Q: A tyrosine sits in the middle of this site, on a PhoU domain-containing protein from Gemmatimonadota. How does the starting minibinder fit around it?

Target, possibly one domain of the protein: MILHCNYEEMQALRSGARAVLGVEDAPSCGVVAPPRARARVQDLLSTLEGDLSLSTLAEQEACEEAIRTILACALAEMDAAVLALHPAAEKAVAAYFDYAHVRAVLGRLEEMGSHMRALIEVVTGGPADEQSALTFAFPD

Starting binder: MSLDELLDEVARAVRRLEREEPTPESIEEAADAFERFHEAIKKEPLDTVENRARLVRLAHLAIRFDDALDRYGIRSRRAEEVRDGVVELFERL

Modelled complex:
Amino acid sequence: MILHCNYEEMQALRSGARAVLGVEDAPSCGVVAPPRARARVQDLLSTLEGDLSLSTLAEQEACEEAIRTILACALAEMDAAVLALHPAAEKAVAAYFDYAHVRAVLGRLEEMGSHMRALIEVVTGGPADEQSALTFAFPD
Amino acid sequence: MSLDELLDEVARAVRRLEREEPTPESIEEAADAFERFHEAIKKEPLDTVENRARLVRLAHLAIRFDDALDRYGIRSRRAEEVRDGVVELFERL
Repeated sequence: MILHCNYEEMQALRSGARAVLGVEDAPSCGVVAPPRARARVQDLLSTLEGDLSLSTLAEQEACEEAIRTILACALAEMDAAVLALHPAAEKAVAAYFDYAHVRAVLGRLEEMGSHMRALIEVVTGGPADEQSALTFAFPD
Repeated sequence: MSLDELLDEVARAVRRLEREEPTPESIEEAADAFERFHEAIKKEPLDTVENRARLVRLAHLAIRFDDALDRYGIRSRRAEEVRDGVVELFERL
């Protein structure tokens, strides 16, 4: 299944992923992600060239974990901007733009996950085995 | 009503969503408060010290609105409209 991302969404995801990982001297977002979440973010950044191709529920859940980690980073940036005596409007604007774009992607990704679960239920007659549901391969 | 009073109404509606399980009524109340503020502030020059501060406060409240719904797995078209409205105001800066 394909998750479509526009240019601004792609840029927000890349910028957020780099902030989580601390790569290329990007400013750290101040959020310390657990190793698994960091690995999910690294995988997302490594494959993020356009639309996201997700073939299994396990891939969708890994992508969701990565995007929620990026979102936590954007929230930390926004919280810092609100606490400033003079909101540095440019930093707050940029943080909110990135937040809003990442949130839009997350919403569509969650819909995709719901559709995957519903289709697995129809095809299998209900999950007798959780691992089989996670690894079911969707065509496309 | 003043911009600050309208923004205080947004804050109260969001706090209600944070303290209680969201309902269609409390979600609509919050969305309506955001809309009233949006309609009022869009009539002013946004690039002033005061209005920039108000817009940052609004953005934080919009994030809190999203978080309150997310805790219960609730997705709302009204929350999406609120985010779009904040983006629209920031684009005019």

A: Every structure and outcome here comes from prediction, with no experimental measurement behind it. That tyrosine is target Tyr96. It meets Ala59, Ala62 and Ile63 from the binder's third helix, and Val86, Val87 and Phe90 from its fourth. Beside this largely nonpolar patch lies a charged one, where binder Asp70 pairs with target Arg68 and Arg103.

Q: What happens with Arg75→Tyr/Val87→Ala in the binder?

A: The variant ranks far worse than the start. Binder Arg75, in a loop, originally forms a salt bridge with target Glu111 and a hydrogen bond to the backbone of target Gly107, while binder Val87 rests against target Tyr96 and Phe97. The variant cannot be placed reliably, so lost charge pairing and lost nonpolar bulk are only possible explanations.

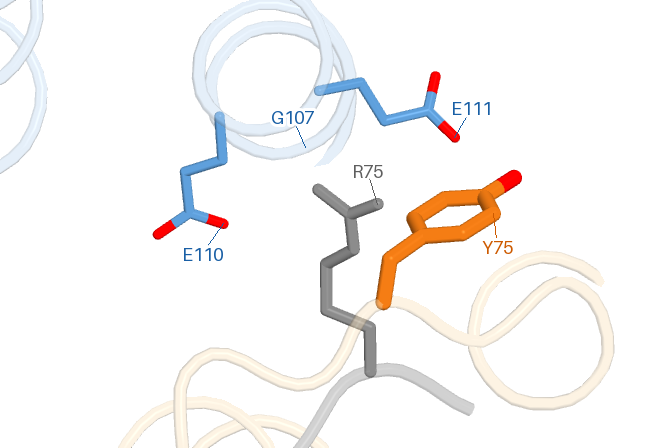
Arg75→Tyr is shown near target Gly107, Glu110 and Glu111, with the old side chain gray, the new one orange and target residues blue. Only one of the repeated predictions is pictured each time, with dashes for its possible hydrogen bonds; a bond that most other predictions lack is treated as absent in the text.

Q: And His60→Arg/Arg83→Glu?

A: Predicted binding is greatly reduced, and the start remains the current lead. There, His60 on binder helix 3 touches target Val82, and Arg83 on binder helix 4 lies against target Arg103. Glutamate might be expected to relieve that meeting of positive charges, but the pair of edits yields no dependable complex, and neither can be judged separately.

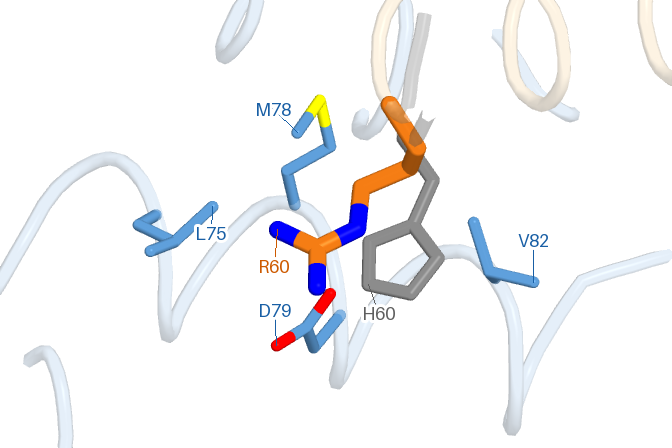
His60→Arg is shown with target Leu75, Met78, Asp79 and Val82.

Q: How does His60→Phe/Ala62→Thr fare?

A: Predicted binding is essentially unchanged, so neither edit is kept. The phenylalanine reaches target Met78 and Asp79 as well as Val82, and the threonine hydroxyl turns a simple contact with target Tyr96 into a hydrogen bond. Binder Val56, meanwhile, loses target Ala92. Added contacts need not add up to a better design.

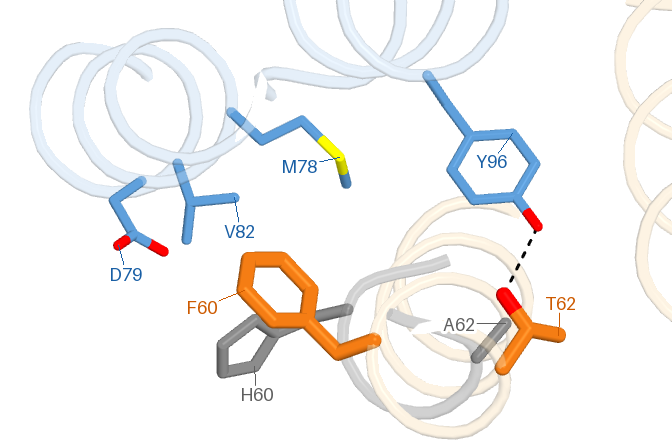
His60→Phe/Ala62→Thr is shown with target Met78, Asp79, Val82 and Tyr96.

Q: What about Arg75→Glu/Asp84→Asn?

A: It ranks better and becomes the current lead. The binder's loop gives up its links to target Gly107 and Glu111, and position 84 on helix 4 has no lasting target contact before or after. Binder Asp66 now lies against target Arg103 in place of a backbone hydrogen bond. Binder Asp70 loses its salt bridge to target Arg68 but also escapes the like charge of target Glu110. These mixed changes do not clearly explain the gain.

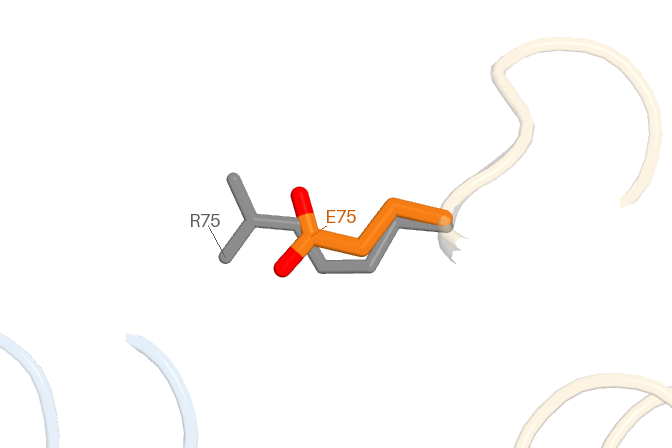
Arg75→Glu is shown with the old binder laid onto the new pose and no target residue near enough to draw.

Q: What comes of Ala59→Leu/Ile63→His?

A: The calculation strongly disfavors it. In the current lead, binder Ala59 sits against target Tyr96, and binder Ile63 fits among target Leu75, Met78, Tyr96 and Tyr99. No trustworthy arrangement emerges for the variant. Leucine may crowd the tyrosine, or the more polar histidine may suit that greasy pocket poorly.

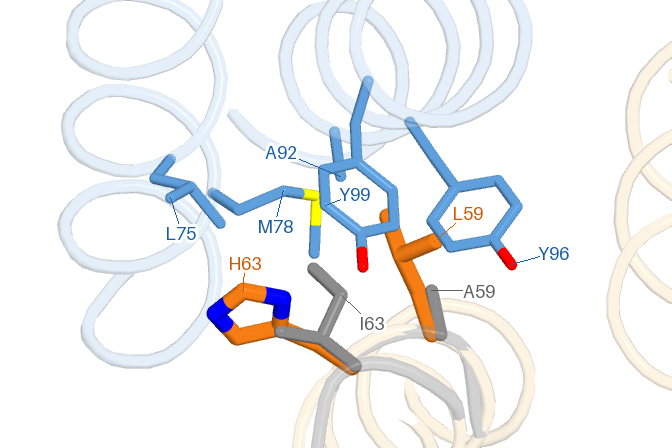
Ala59→Leu/Ile63→His is overlaid on the earlier pose beside target Leu75, Met78, Ala92, Tyr96 and Tyr99.

Q: And Arg52→Ile/Leu93→Phe?

A: This ranks far worse. Arg52 on binder helix 3 normally leans on target Ala89, while Leu93 at the binder's tail only grazes target Val93. Both edits offer nonpolar surface at the margin of the site, but the variant's placement is too uncertain for contacts to explain the drop.

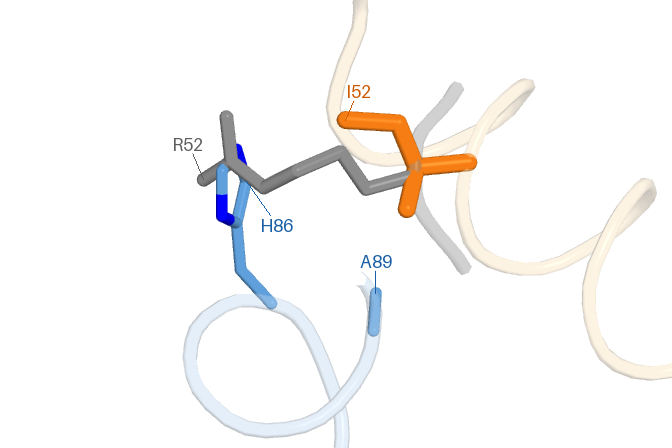
Arg52→Ile is shown with target His86 and Ala89.

Q: What does Ile63→Leu/Phe90→Leu do?

A: Predicted binding is sharply reduced. Yet binder Leu63 keeps target Leu75, Met78, Tyr96 and Tyr99 as neighbors, and binder Leu90 keeps target Val93 and Tyr96. Binder His60 even gains a hydrogen bond to target Asp79, though binder Val56 loses target Val82. Side-chain shape may matter here, since leucine branches differently from isoleucine and lacks the flat face of phenylalanine.

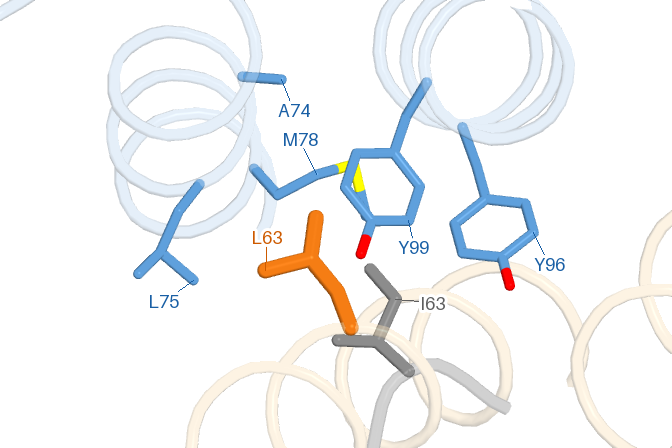
Ile63→Leu is shown among target Ala74, Leu75, Met78, Tyr96 and Tyr99.

Q: How about Ala11→Glu/Val49→His?

A: The calculation favors it, and both edits join the current lead. On binder helix 3, Val49 hardly reaches target His86, whereas His49 settles against it. Position 11, on binder helix 1, makes no persistent target contact either way. The new contact between histidines is a plausible contributor, though its effect is not isolated. Binder Glu75 also now sits near the like charge of target Glu111.

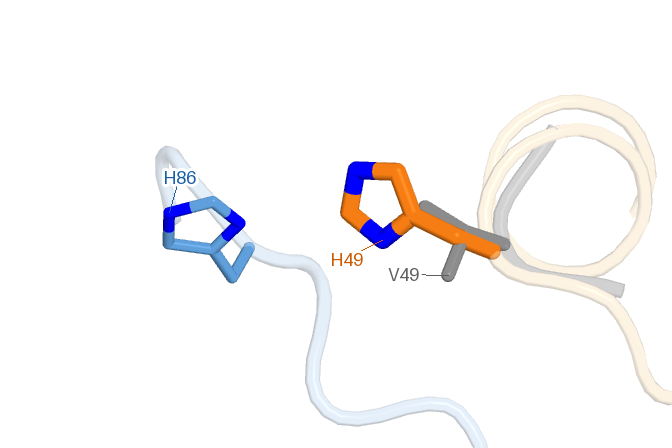
Val49→His is shown beside target His86.

Q: What is the result of Arg52→Trp/Glu91→Ala?

A: It ranks far below the current lead. The tryptophan retains target Ala89 and adds Ala92, while position 91 on binder helix 4 just brushes target Phe97 with either side chain. Binder Val56 loses target Ala92, and binder Ala62 loses target Tyr96. Binder Asp67 and Asp70 gain salt bridges, though Asp70 also nears the negative target Glu110. The bulky ring may be shifting how helix 3 sits.

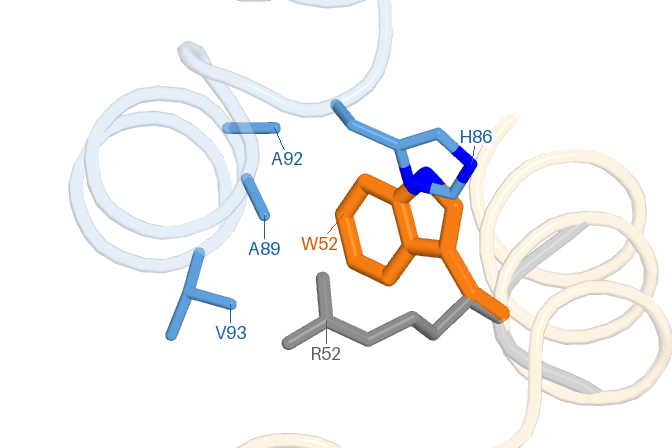
Arg52→Trp is shown with target His86, Ala89, Ala92 and Val93, the old binder laid onto the new pose.

Q: And Val86→Ala/Glu91→Ile?

A: That pair is heavily disfavored by the calculation. Binder Ala86 still touches target Tyr96, and binder Ile91 makes fuller contact with target Phe97. The binder's tail gains target Val93, but binder Arg52, Val56 and Val87 lose target Ala89, Val82 and Tyr96, respectively. One reading is that gains at the edge cannot repay thinner packing around the central tyrosine.

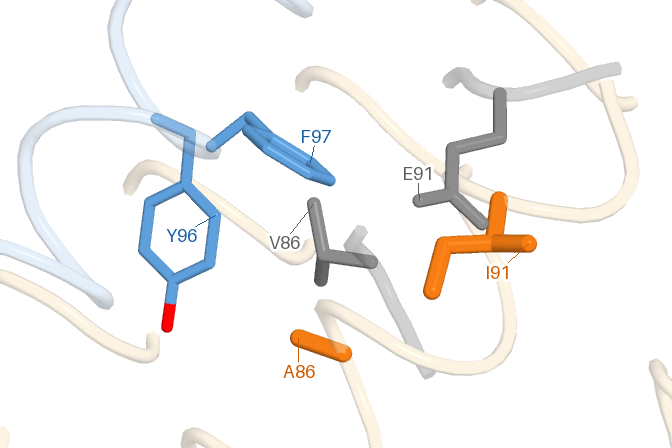
Val86→Ala/Glu91→Ile is shown with target Tyr96 and Phe97.

Q: What happens with Ile63→Met/Glu75→Arg?

A: Predicted binding is greatly improved, making this the current lead. Binder Met63 keeps the isoleucine's partners and also reaches target Ala74, as suits a longer, flexible, nonpolar chain. The restored binder Arg75 forms a salt bridge with target Glu110, replacing a glutamate that lay near target Glu111. Binder His60 gains target Met78 and a hydrogen bond to target Asp79, while binder Val56 loses target Val82. Better pocket filling and better charge matching may both contribute.

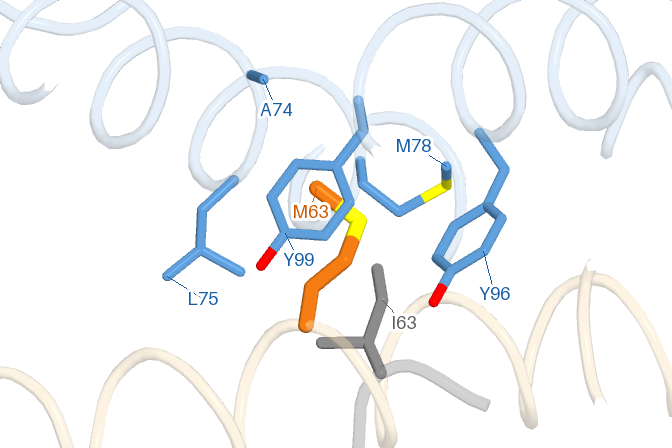
Ile63→Met is shown among target Ala74, Leu75, Met78, Tyr96 and Tyr99.

Q: How does Ile27→Val/Val87→Tyr compare?

A: It ranks about level with the current lead and is not carried forward. Position 27 on binder helix 2 has no stable target contact in either form. Binder Tyr87 keeps target Phe97, gives up Tyr96, and reaches target Ala100 and His101, hydrogen bonding to the latter. There seems to be room for a ring here, with no evident net benefit.

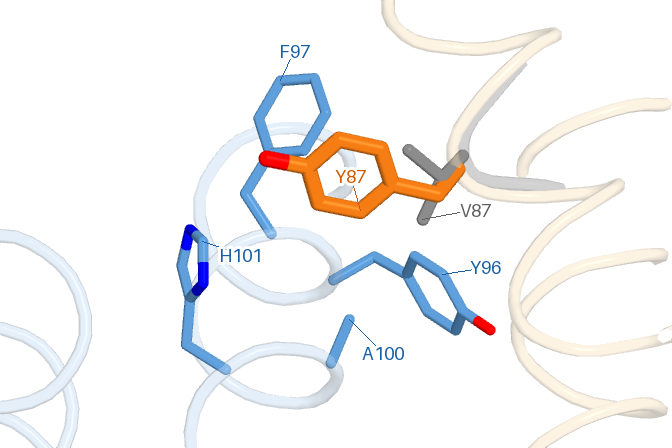
Val87→Tyr is shown with target Tyr96, Phe97, Ala100 and His101.

Q: What about Arg52→Lys/Asp66→Gln?

A: Predicted binding is about unchanged, and the current lead stays. Lysine, long and positive like arginine, preserves the contact with target Ala89. On binder helix 3, Gln66 remains against target Arg103 but lacks the aspartate's salt bridge to it and hydrogen bond to target Tyr99. Binder Arg83 adds target Ala100. Those polar links appear dispensable in this setting.

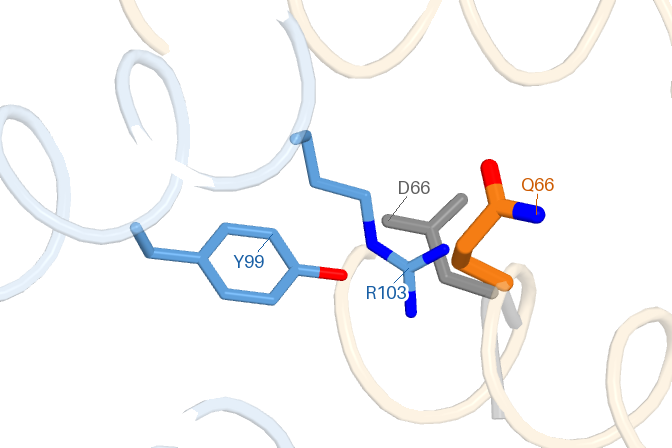
Asp66→Gln is shown with target Tyr99 and Arg103.

Q: And Ala62→Asp/Met63→Ile?

A: The variant ranks much worse. Binder Asp62 adds a hydrogen bond to target Tyr96, but binder Ile63 no longer reaches target Ala74. Binder Val87 loses target Tyr96, and binder His60 no longer lies snugly against target Asp79. Giving up methionine may be costly, as may partly burying a charge beside the tyrosine.

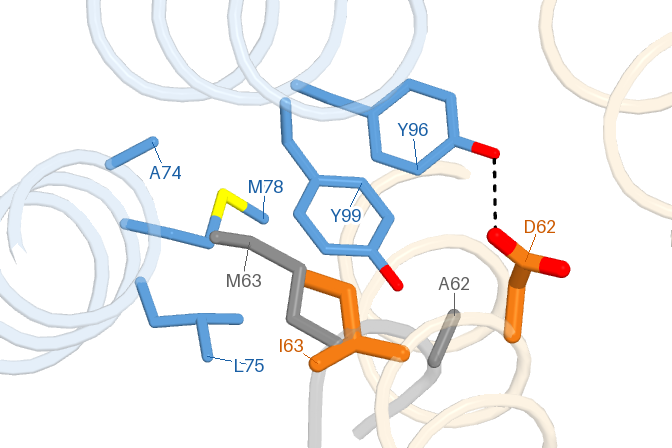
Ala62→Asp/Met63→Ile is shown with target Ala74, Leu75, Met78, Tyr96 and Tyr99.

Q: What does Met63→Leu/Asp66→Tyr give?

A: A large reduction in predicted binding. The edits replace both the methionine in the target's pocket and the aspartate linked to target Tyr99 and Arg103. With no reliable structure for the complex, a poor leucine fit and crowding by the new tyrosine both remain conjecture.

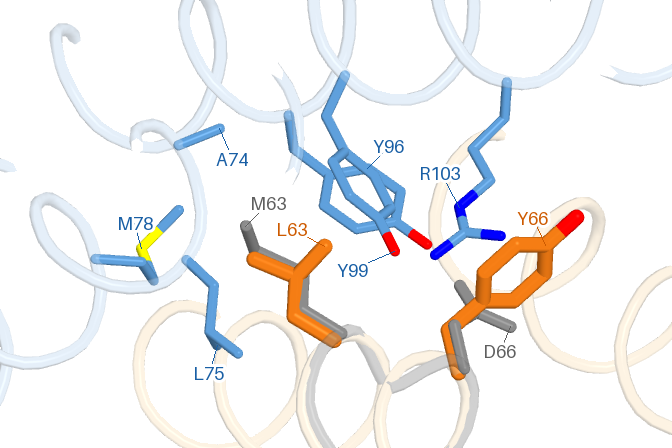
Met63→Leu/Asp66→Tyr is overlaid on the earlier pose beside target Ala74, Leu75, Met78, Tyr96, Tyr99 and Arg103.

Q: How about Ala62→Phe/Phe90→Leu?

A: It is strongly disfavored by the calculation. Binder Phe62 touches target Tyr99 in addition to Tyr96, and binder Leu90 still meets target Val93, Tyr96 and Phe97. Binder Asp70 moves near the like charge of target Glu110, but the contacts explain little otherwise. Both variants containing Leu90 fall far behind, which suggests that the aromatic ring matters, although each carries another edit.

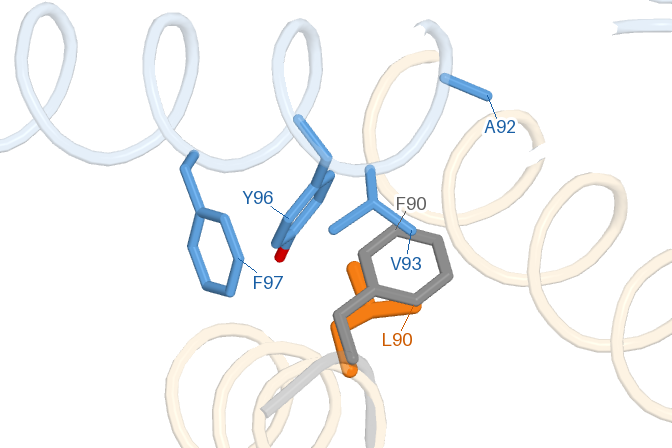
Phe90→Leu is shown with target Ala92, Val93, Tyr96 and Phe97.

Q: And Met63→Ala/Val87→Tyr?

A: It ranks worse. Binder Ala63 retains target Met78 and Tyr99 but loses Ala74, Leu75 and Tyr96. Binder Tyr87 again trades target Tyr96 for Ala100 and His101. Because that edit is tolerated alongside Ile27→Val, the underfilled pocket is the likelier cause.

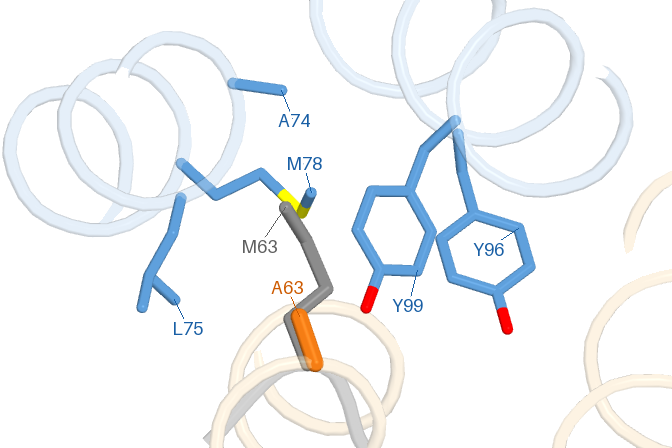
Met63→Ala is shown among target Ala74, Leu75, Met78, Tyr96 and Tyr99.

Q: Which design ranks best overall?

A: The one carrying Ala11→Glu/Val49→His/Ile63→Met/Asp84→Asn, with binder position 75 back at its original arginine. It ranks far better than the start, and its interface is predicted with confidence.

Its sequence is: MSLDELLDEVERAVRRLEREEPTPESIEEAADAFERFHEAIKKEPLDTHENRARLVRLAHLAMRFDDALDRYGIRSRRAEEVRNGVVELFERL

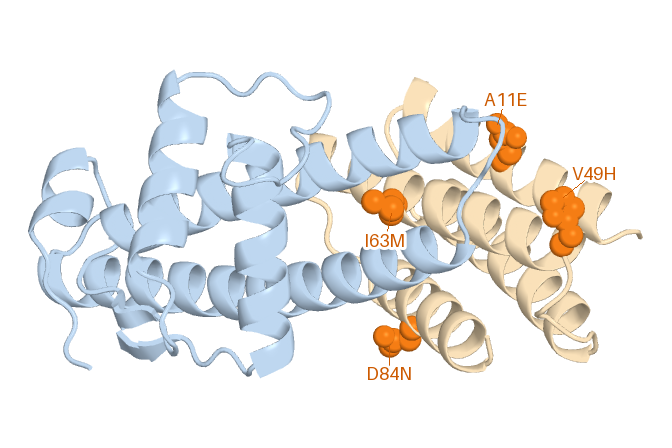
The whole final complex is shown with the target pale blue, the binder pale orange and the side chains that differ from the start as orange spheres.

Q: What does this target want from a binder?

A: The predictions favor close nonpolar packing around target Tyr96, carried by binder helices 3 and 4. That means small side chains at binder positions 59 and 62, valine at 86, valine or tyrosine at 87, and phenylalanine at 90. At binder position 63, the favored design has methionine reaching through to target Ala74.

Around that core, the predictions favor a design with binder His49 against target His86, binder His60 hydrogen bonded to target Asp79, and binder Asp70 paired with target Arg68 and Arg103. Binder position 52 accepts arginine or lysine, and 66 accepts aspartate or glutamine. Binder Arg75 complements target Glu110, though an improved variant without it suggests it is not essential.

The calculation disfavors variants with leucine, histidine or alanine at binder position 63, leucine at 59 or 90, aspartate or phenylalanine at 62, alanine at 86, and isoleucine or tryptophan at 52. Since all the edits come in pairs, these preferences are inferences, but together they point toward preserving the fit around the central tyrosine before adding contacts elsewhere.